The target is the endoribonuclease YbeY from a bacterium of candidate division WOR-3, and the binder is a helical miniprotein of 71 residues.

Target sequence: MIKAMLPGRPLSQKLLKPTKKKVKVNIFGIKNGKLKKEITKLINQILKKEKIKTKELNLIICDDEFIKKLNRKFLKRNYPTDVLAFNFDKDFLGEIYVSKDQALKQAKEDKVKYTYRLKYLILHGLFHLLSYSHSEMERLIVKYL

Starting binder sequence: MASNADVFDEIFDEVIEVFKEKSSDDKEFRKALRELRVQLLKVAVDGGDSDEDVVEEFEEIAKRAVARFLQ

Predicted starting complex, target first:
């Protein structure tokens, strides 16, 4: 088997800048910069309370077609879902996929703002990655929104 | 026509399988795969003016990822 031997890039302890590092949050599928910053702030607030450090999180806002293919691929389900969350690497907090189509549909059905429902589904996925029970999630999500 | 989700799914599977072979103990390799995944997600979700440009970019990224593992 080929072992990947990447060139080392050792950091001198003399040149280390900050002592504390935040979780890196990568957000895709949101064009509105203000909303993106709000969501990043909200996620970081929660992760700080949960004492999660030095990990990476991907948040993907996508359509029903995209999430349906992932749901079929990973969970053998042939229908769209509102949120999928994966953890597949110890150095990686995980990935959260949220369907904007389902968020809009649910917002209309429940007579709430789209952005409220979108954030609700994002936090649902996040607390799932943090191994909270469904009842715990519901109480916590409402408090942060 | 293949959707961005179809192209992403195929490319990501190939990368995931290589990742599983290199599992657990190679932190630099896992970091490189996460960075590649971020690039693929940018193209699949944020990019794409036309389907042909998006497919070509996905294929180029996948070719580079596979070539890295074979080096």
């Amino acid at each position: 088997m080929i072992k990947a031997m990447l060139p080392g890039r050792p950091l001198s302890q003399k040149l280390l800048k900050p002592t504390k590092k935040k979780v890196k949050v990568n957000i895709f599928g949101i064009k509105n910069g203000k909303l993106k910053k709000e969501i990043t702030k909200l996620i970081n607030q929660i992760l700080k309370k949960e004492k999660i450090k030095t990990k990476e999180l991907n948040l993907i806002i996508c359509d029903d077609e995209f999430i349906k293919k992932l749901n079929r691929k990973f969970l053998k389900r042939n229908y769209p879902t509102d949120v999928l969350a994966f953890n597949f690497d110890k150095d990686f907090l995980g990935e959260i996929y949220v369907s904007k189509d389902q968020a809009l549909k649910q917002a209309k059905e429940d007579k709430v703002k789209y952005t409220y429902r979108l954030k609700y589904l994002i936090l649902h996925g996040l607390f799932h990655l943090l191994s909270y029970s469904h009842s715990e999630m519901e109480r916590l999500i409402v408090k942060y929104l | 026509m293949a959707s961005n989700a179809d192209v992403f799914d195929e490319i990501f599977d190939e990368v995931i399988e290589v990742f599983k072979e290199k599992s657990s103990d190679d932190k630099e390799f896992r970091k490189a795969l996460r960075e590649l995944r971020v690039q693929l997600l940018k193209v699949a979700v944020d990019g794409g003016d036309s389907d042909e440009d998006v497919v070509e970019e996905f294929e180029e990224i996948a070719k580079r990822a596979v070539a890295r593992f074979l080096q």

The site spans target strands bearing Phe28, Asn58, Ile60, Glu95 and Tyr97, a helical stretch bearing Phe66, Lys69, Lys73 and Phe74, and loops that include Gly29, Asp89, Asp91 and Phe92. All structures and binding changes described here come from computer modelling of each mutant, not from measurement.

Every substitution is in the binder. Each mutant is built on and compared with the reference, the best design up to that point. The initial reference is the starting binder, which cannot be placed reliably on the target.

How does K27E, in the binder's second helix, affect binding?

Prediction: Binding is expected to stay about the same, and the reference is kept. The charge flips from positive to negative, but neither version has a dependable position on the target from which to read contacts.

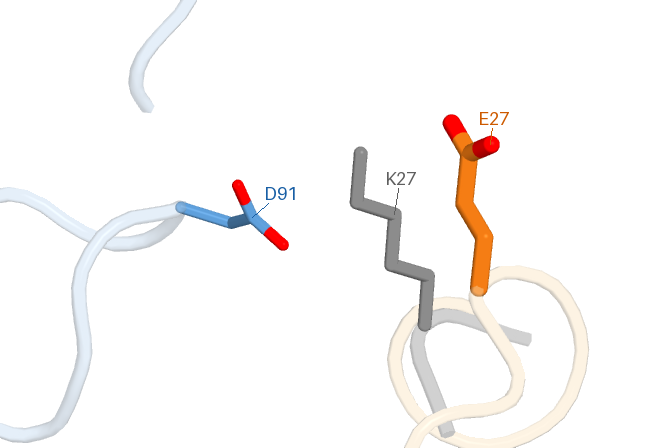
K27E near target Asp91, with the old side chain gray, the new one orange and target residues blue, as in all the close-ups. These views use one predicted model apiece and draw its polar contacts as dashes; some don't hold up in repeat predictions, and the text doesn't count them.

What does L41F, further along the second helix, do?

Prediction: This mutant is predicted to bind worse and is dropped. Phenylalanine keeps the position hydrophobic but is bulkier and more rigid than leucine. Shape may therefore matter here, although both complexes are too uncertain to reveal a clash.

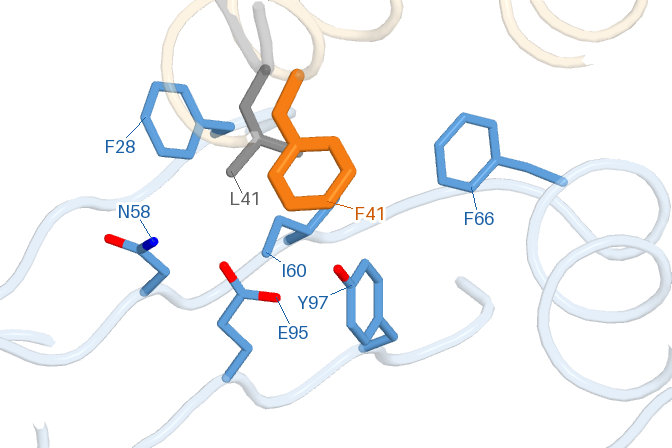
L41F with target Phe28, Asn58, Ile60, Phe66, Glu95 and Tyr97.

How does the second helix respond to R34H+K42R+D46N?

Prediction: The combination is predicted to bind worse, so the reference stands. It trades an arginine for a shorter, mostly neutral histidine, exchanges one basic residue for another and neutralizes an aspartate. The binder's placement remains unsettled, and the three effects cannot be separated.

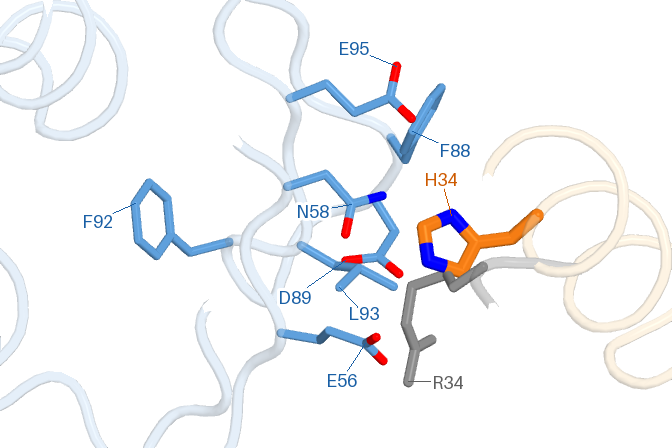
R34H with target residues including Glu56, Asp89, Phe92 and Glu95.

What happens with S3E+R37D+L41F, in the opening loop and second helix?

Prediction: The mutant is predicted to bind worse and is set aside. L41F is already unfavorable alone, so the result says little about the two added acidic residues. There are no trustworthy contacts to consult.

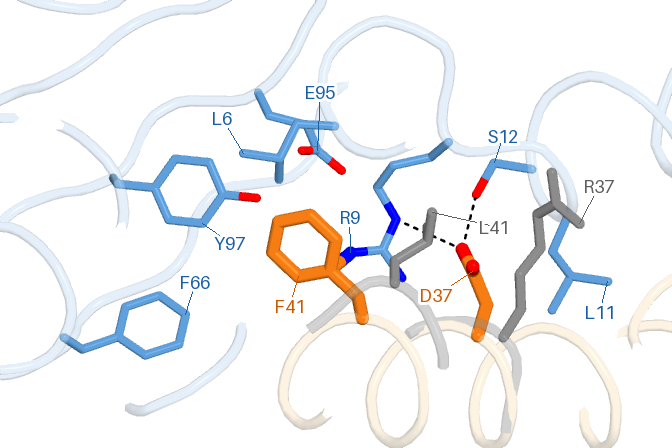
L41F and R37D near target Leu6, Arg9, Phe66, Glu95 and Tyr97, with the old binder overlaid on the new pose.

How does R37Y+L41W, on neighboring turns of the second helix, compare?

Prediction: It is predicted to bind worse, leaving the reference in place. Two large rings replace a charged arginine and a leucine, and no clear binding arrangement emerges. Tryptophan's bulk could pose the same difficulty as phenylalanine's, but its effect is not isolated.

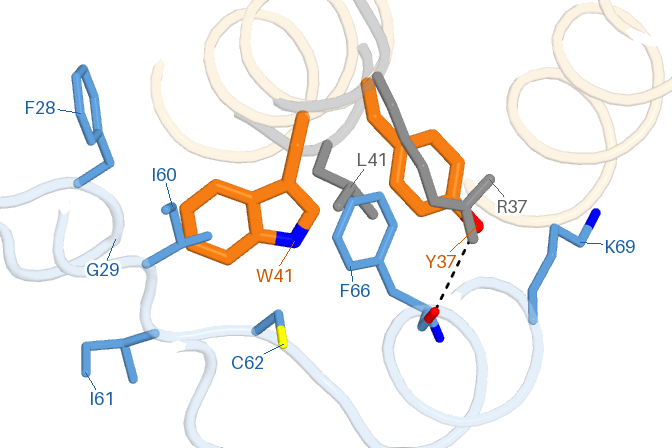
L41W and R37Y near target Phe28, Ile60, Phe66 and Lys69, with the old binder overlaid on the new pose.

What is the effect of R37I alone?

Prediction: This second-helix mutant is also predicted to bind worse and is not retained. Isoleucine lacks arginine's reach, charge and hydrogen-bond donors. All three replacements of Arg37 so far remove its positive charge, which suggests that the charge is useful, though the uncertain structures cannot confirm it.

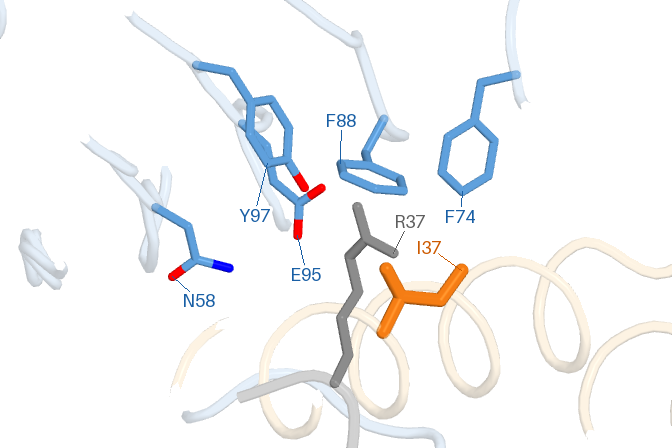
R37I with target Asn58, Phe74, Phe88, Glu95 and Tyr97.

What about D26F, in the loop between the first two helices?

Prediction: The mutant is predicted to bind worse, and Asp26 stays. Aspartate often stabilizes the start of a helix, a job that phenylalanine does poorly. That is only a possible cause, since neither binder docks convincingly.

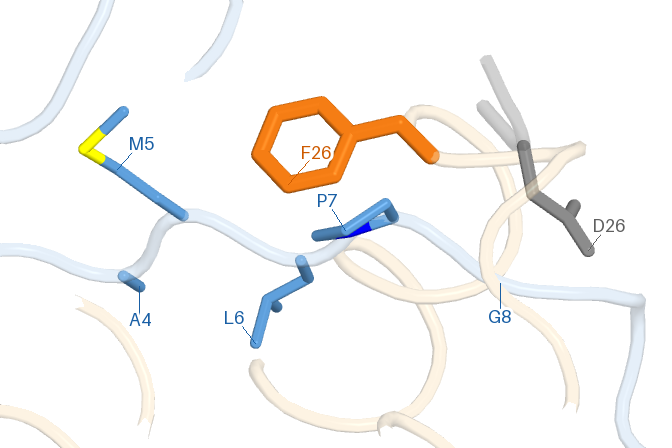
D26F near target Met5, Leu6 and Pro7, with the old binder overlaid on the new pose.

How does K22I+V38W+A44M+D46H, across the first and second helices, fare?

Prediction: It is predicted to bind worse and is discarded. The set removes two charges and enlarges two small hydrophobic side chains. The complex is still poorly defined, so no single substitution can be blamed.

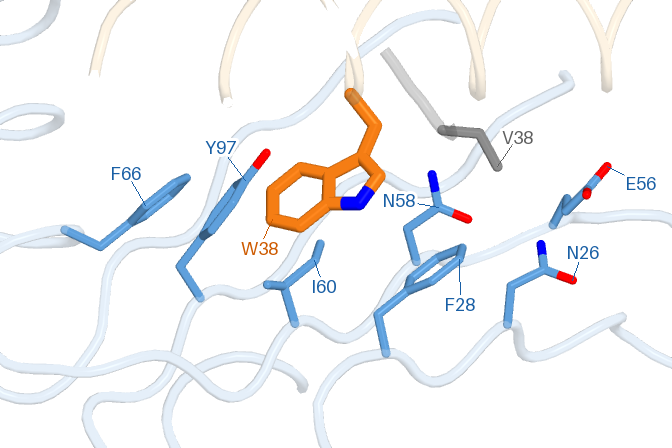
V38W with target residues including Asn26, Phe28, Glu56 and Asn58.

What does D9S, in the first helix, do?

Prediction: This mutant is predicted to bind better and becomes the reference. The binder now takes up a well-defined position, with Ser9 resting against target Lys73. An aspartate might seem the natural partner for lysine, so this contact does not explain the gain. One possibility is that the spot, close to target Leu70 and Phe74, suits an uncharged residue.

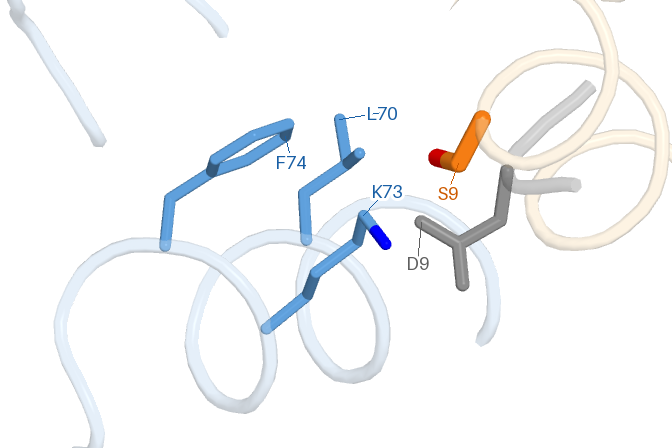
D9S with target Leu70, Lys73 and Phe74.

What follows from D6E+S9L+V38N, in the first and second helices?

Prediction: The mutant is predicted to bind better, and all three substitutions carry forward. Glu6 keeps the salt bridge that Asp6 makes with target Lys69. Where Ser9 meets only Lys73, Leu9 also reaches target Leu70 and Phe74, covering a hydrophobic patch.

Asn38 retains valine's contact with target Phe28, and its amide adds hydrogen bonds to Glu56 and Asn58. Binder Ser3, meanwhile, loses its packing with Lys69. Both the added hydrophobic contact and the hydrogen bonds plausibly help, but neither is tested separately.

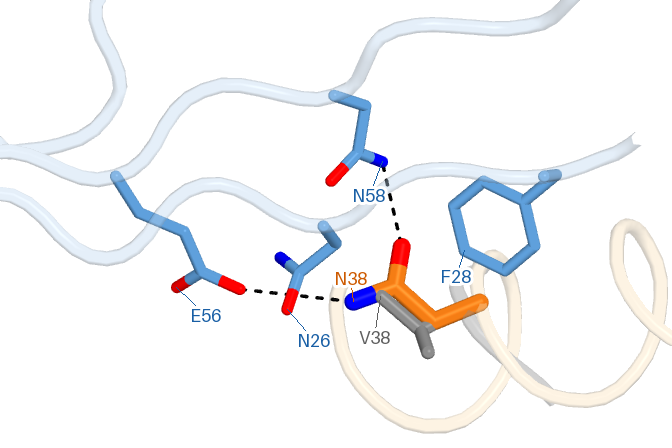
V38N with target Asn26, Phe28, Glu56 and Asn58.

How does N4K+V45I+D51P+L70K, spread over all three helices, compare?

Prediction: It is predicted to bind better and takes over as the reference. Ile45 sits against the same target residues as Val45, namely Phe28, Ile60 and Phe66, and its extra carbon may fill that hydrophobic surface more snugly. Lys4 only grazes Phe66, as Asn4 does.

Binder positions 51 and 70, in the third helix, make no lasting target contact before or after, and binder Asp46 stops packing against Phe28. The contacts do not establish which substitution helps.

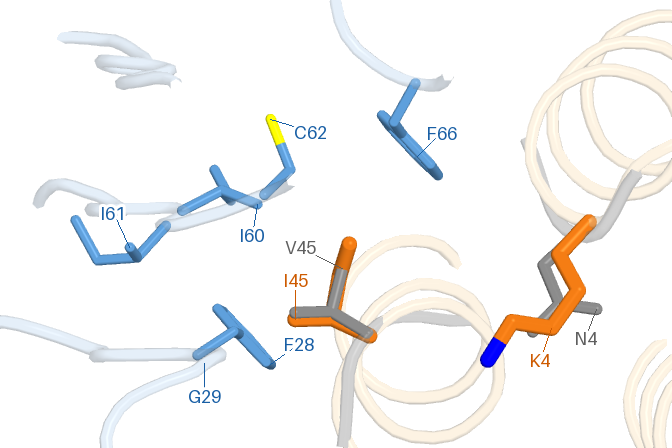
V45I and N4K with target residues including Phe28, Ile60 and Phe66.

What happens with A5V+K42M+I45Y, in the first and second helices?

Prediction: The mutant is predicted to bind much worse, so the reference holds. In the reference, Ala5 tucks against target Phe66 and Lys69, Lys42 lies along Phe28, and Ile45 meets Phe28, Ile60 and Phe66. The mutant can no longer be placed with confidence. Crowding by the larger Val5 or Tyr45 is a reasonable guess.

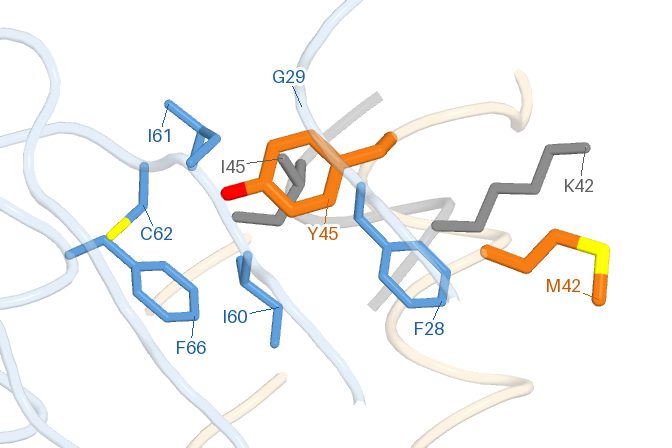
I45Y and K42M with target residues including Phe28, Gly29, Ile60 and Phe66.

What is the effect of A5M+R34Y, in the same two helices?

Prediction: This pair is predicted to bind worse and is not kept. Met5 preserves alanine's contacts and adds target Leu70. Arg34 touches target Phe92 and forms a salt bridge with Glu56. Tyr34 gives up that bridge, keeps Phe92, and adds packing with Phe88 and Asp89 and a hydrogen bond to Asp89.

Elsewhere, binder Leu9 loses Leu70 and Ala44 loses Phe66. The new contacts apparently fail to repay the lost charge pair or the disturbed packing.

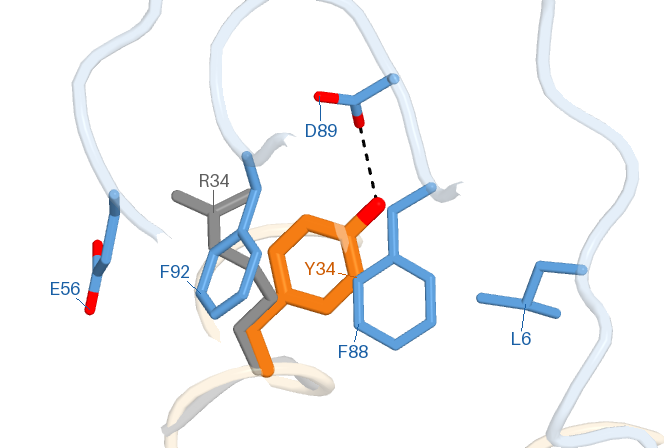
R34Y with target Leu6, Glu56, Phe88, Asp89 and Phe92.

How does the second helix respond to R37K+N38Q+L41E?

Prediction: The mutant is predicted to bind much worse and is dropped. In the reference, Arg37 forms a salt bridge with target Glu95 and a hydrogen bond to Tyr97. Asn38 touches Phe28 and hydrogen-bonds to Asn58, while Leu41 rests on Phe28 and Ile60.

No reliable arrangement survives the substitutions. Putting glutamate's charge against hydrophobic residues is a likely cost. Lysine's smaller head group and glutamine's extra length could also upset the hydrogen bonds.

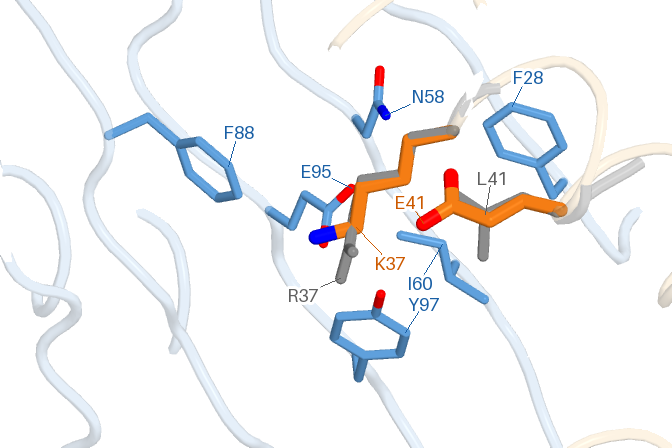
L41E and R37K near target Phe28, Ile60, Glu95 and Tyr97, with the mutant overlaid on the reference pose.

What does S3A+D13T, in the opening loop and first helix, do?

Prediction: It is predicted to bind worse, and the reference is unchanged. Ser3 merely brushes target Lys69, and Ala3 has no persistent contact. Thr13 lies against target Lys73 and Phe74 but cannot make Asp13's salt bridge with Lys73. Binder Asp46 regains Phe28, while Ala44 loses Phe66. The missing salt bridge is a plausible cause, though it is not isolated.

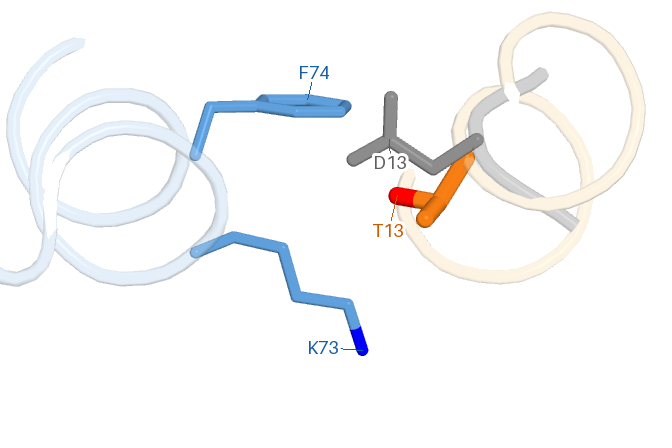
D13T with target Lys73 and Phe74, with the old binder overlaid on the new pose.

How does K42W+I45Y, in the second helix, fare?

Prediction: This mutant is predicted to bind much worse and is set aside. Large rings replace Lys42, beside target Phe28, and Ile45, against Phe28, Ile60 and Phe66, and the binder's position becomes uncertain. Both mutants containing Tyr45 lose heavily, which suggests limited room there, but both also replace Lys42.

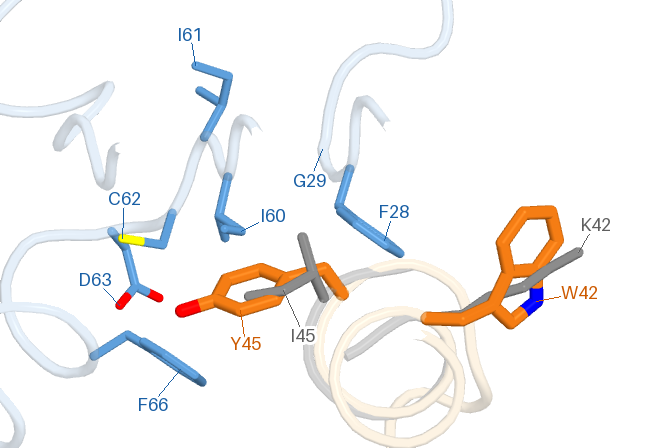
I45Y and K42W near target Phe28, Ile60 and Phe66, with the mutant overlaid on the reference pose.

What follows from E6P+D13L+A44P, in the first and second helices?

Prediction: The mutant is predicted to bind much worse, so none of these substitutions is kept. It removes the acidic groups with which Glu6 and Asp13 pair with target Lys69 and Lys73, as well as the alanine that touches Phe66. Proline, lacking a backbone amide hydrogen, may also distort either helix. Any of these could explain why the complex is no longer well defined.

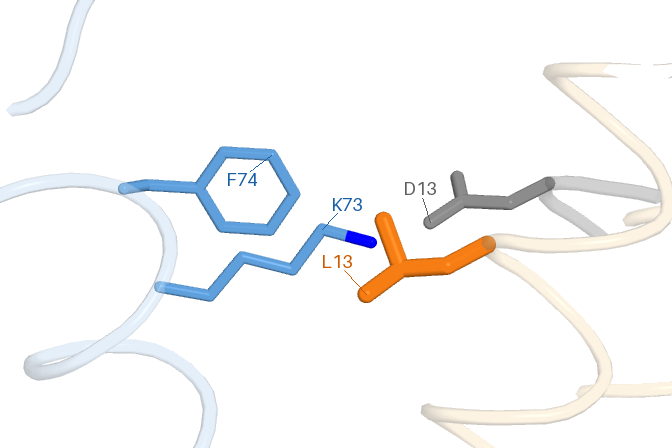
D13L with target Lys73 and Phe74, with the mutant overlaid on the reference pose.

What is the effect of V7I+I16Y, both in the first helix?

Prediction: The pair is predicted to bind better and becomes the reference. Neither position makes sustained contact with the target before or after, so the contacts leave the gain unexplained. The larger side chains may help support the binder's own fold.

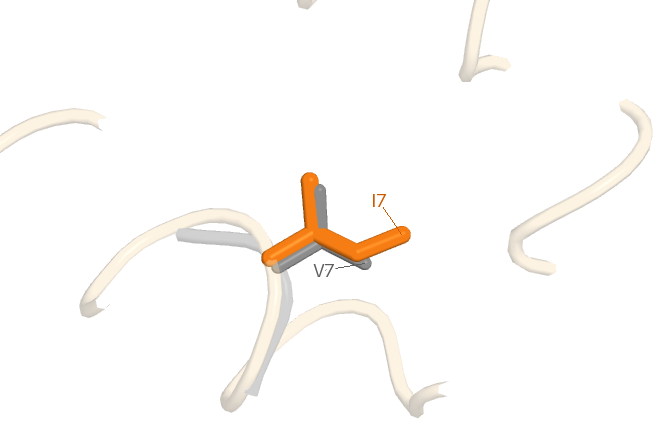
V7I, with no target residue close enough to be drawn.

This mutant is the best design overall. It carries N4K+D6E+V7I+D9L+I16Y+V38N+V45I+D51P+L70K, has a confidently modelled interface, and is predicted to bind much better than the starting binder.

Final binder sequence: MASKAEIFLEIFDEVYEVFKEKSSDDKEFRKALRELRNQLLKVAIDGGDSPEDVVEEFEEIAKRAVARFKQ

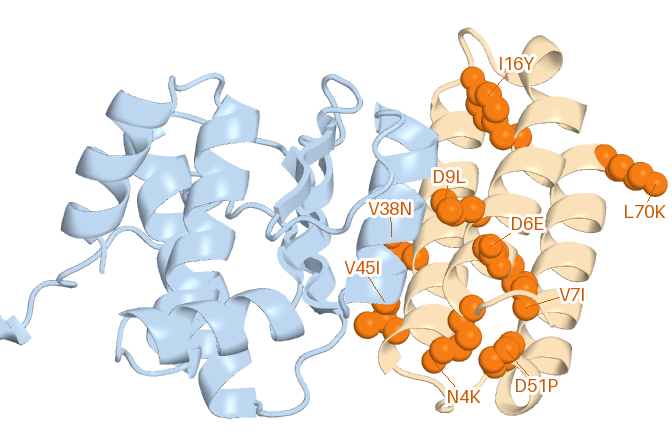
The final complex, with the target pale blue, the binder pale orange and side chains that differ from the start shown as orange spheres.

For this target, the predictions favor a compact hydrophobic center with polar partners around it. Binder Leu41 and Ile45 cover target Phe28 and Ile60, with Lys42 also lying against Phe28. Ile45 joins Ala5, Phe8 and Ala44 around target Phe66, and Leu9 meets Lys73 and Phe74. Aliphatic side chains of moderate size appear to suit positions 9, 41 and 45, and small ones positions 5 and 44.

Around that center, the favored binder has acidic residues at 6 and 13 to pair with target Lys69 and Lys73. Its Arg37 engages target Glu95 and Tyr97, Arg30 pairs with Asp89 and Asp91, and Arg34 rests against Phe92. Asn38 hydrogen-bonds to target Asn58, and Asp46 to the backbone of Gly29. Positions 8 and 30 are never varied, so their roles rest on the modelled structure alone.

The predictions argue most directly against aspartate at 9, phenylalanine at 26 or 41, and isoleucine in place of Arg37. With less certainty, because the substitutions come in groups, they also discourage large rings at 42 and 45, a charge at 41, loss of Arg34 or Asp13, and proline at helical positions 6 and 44.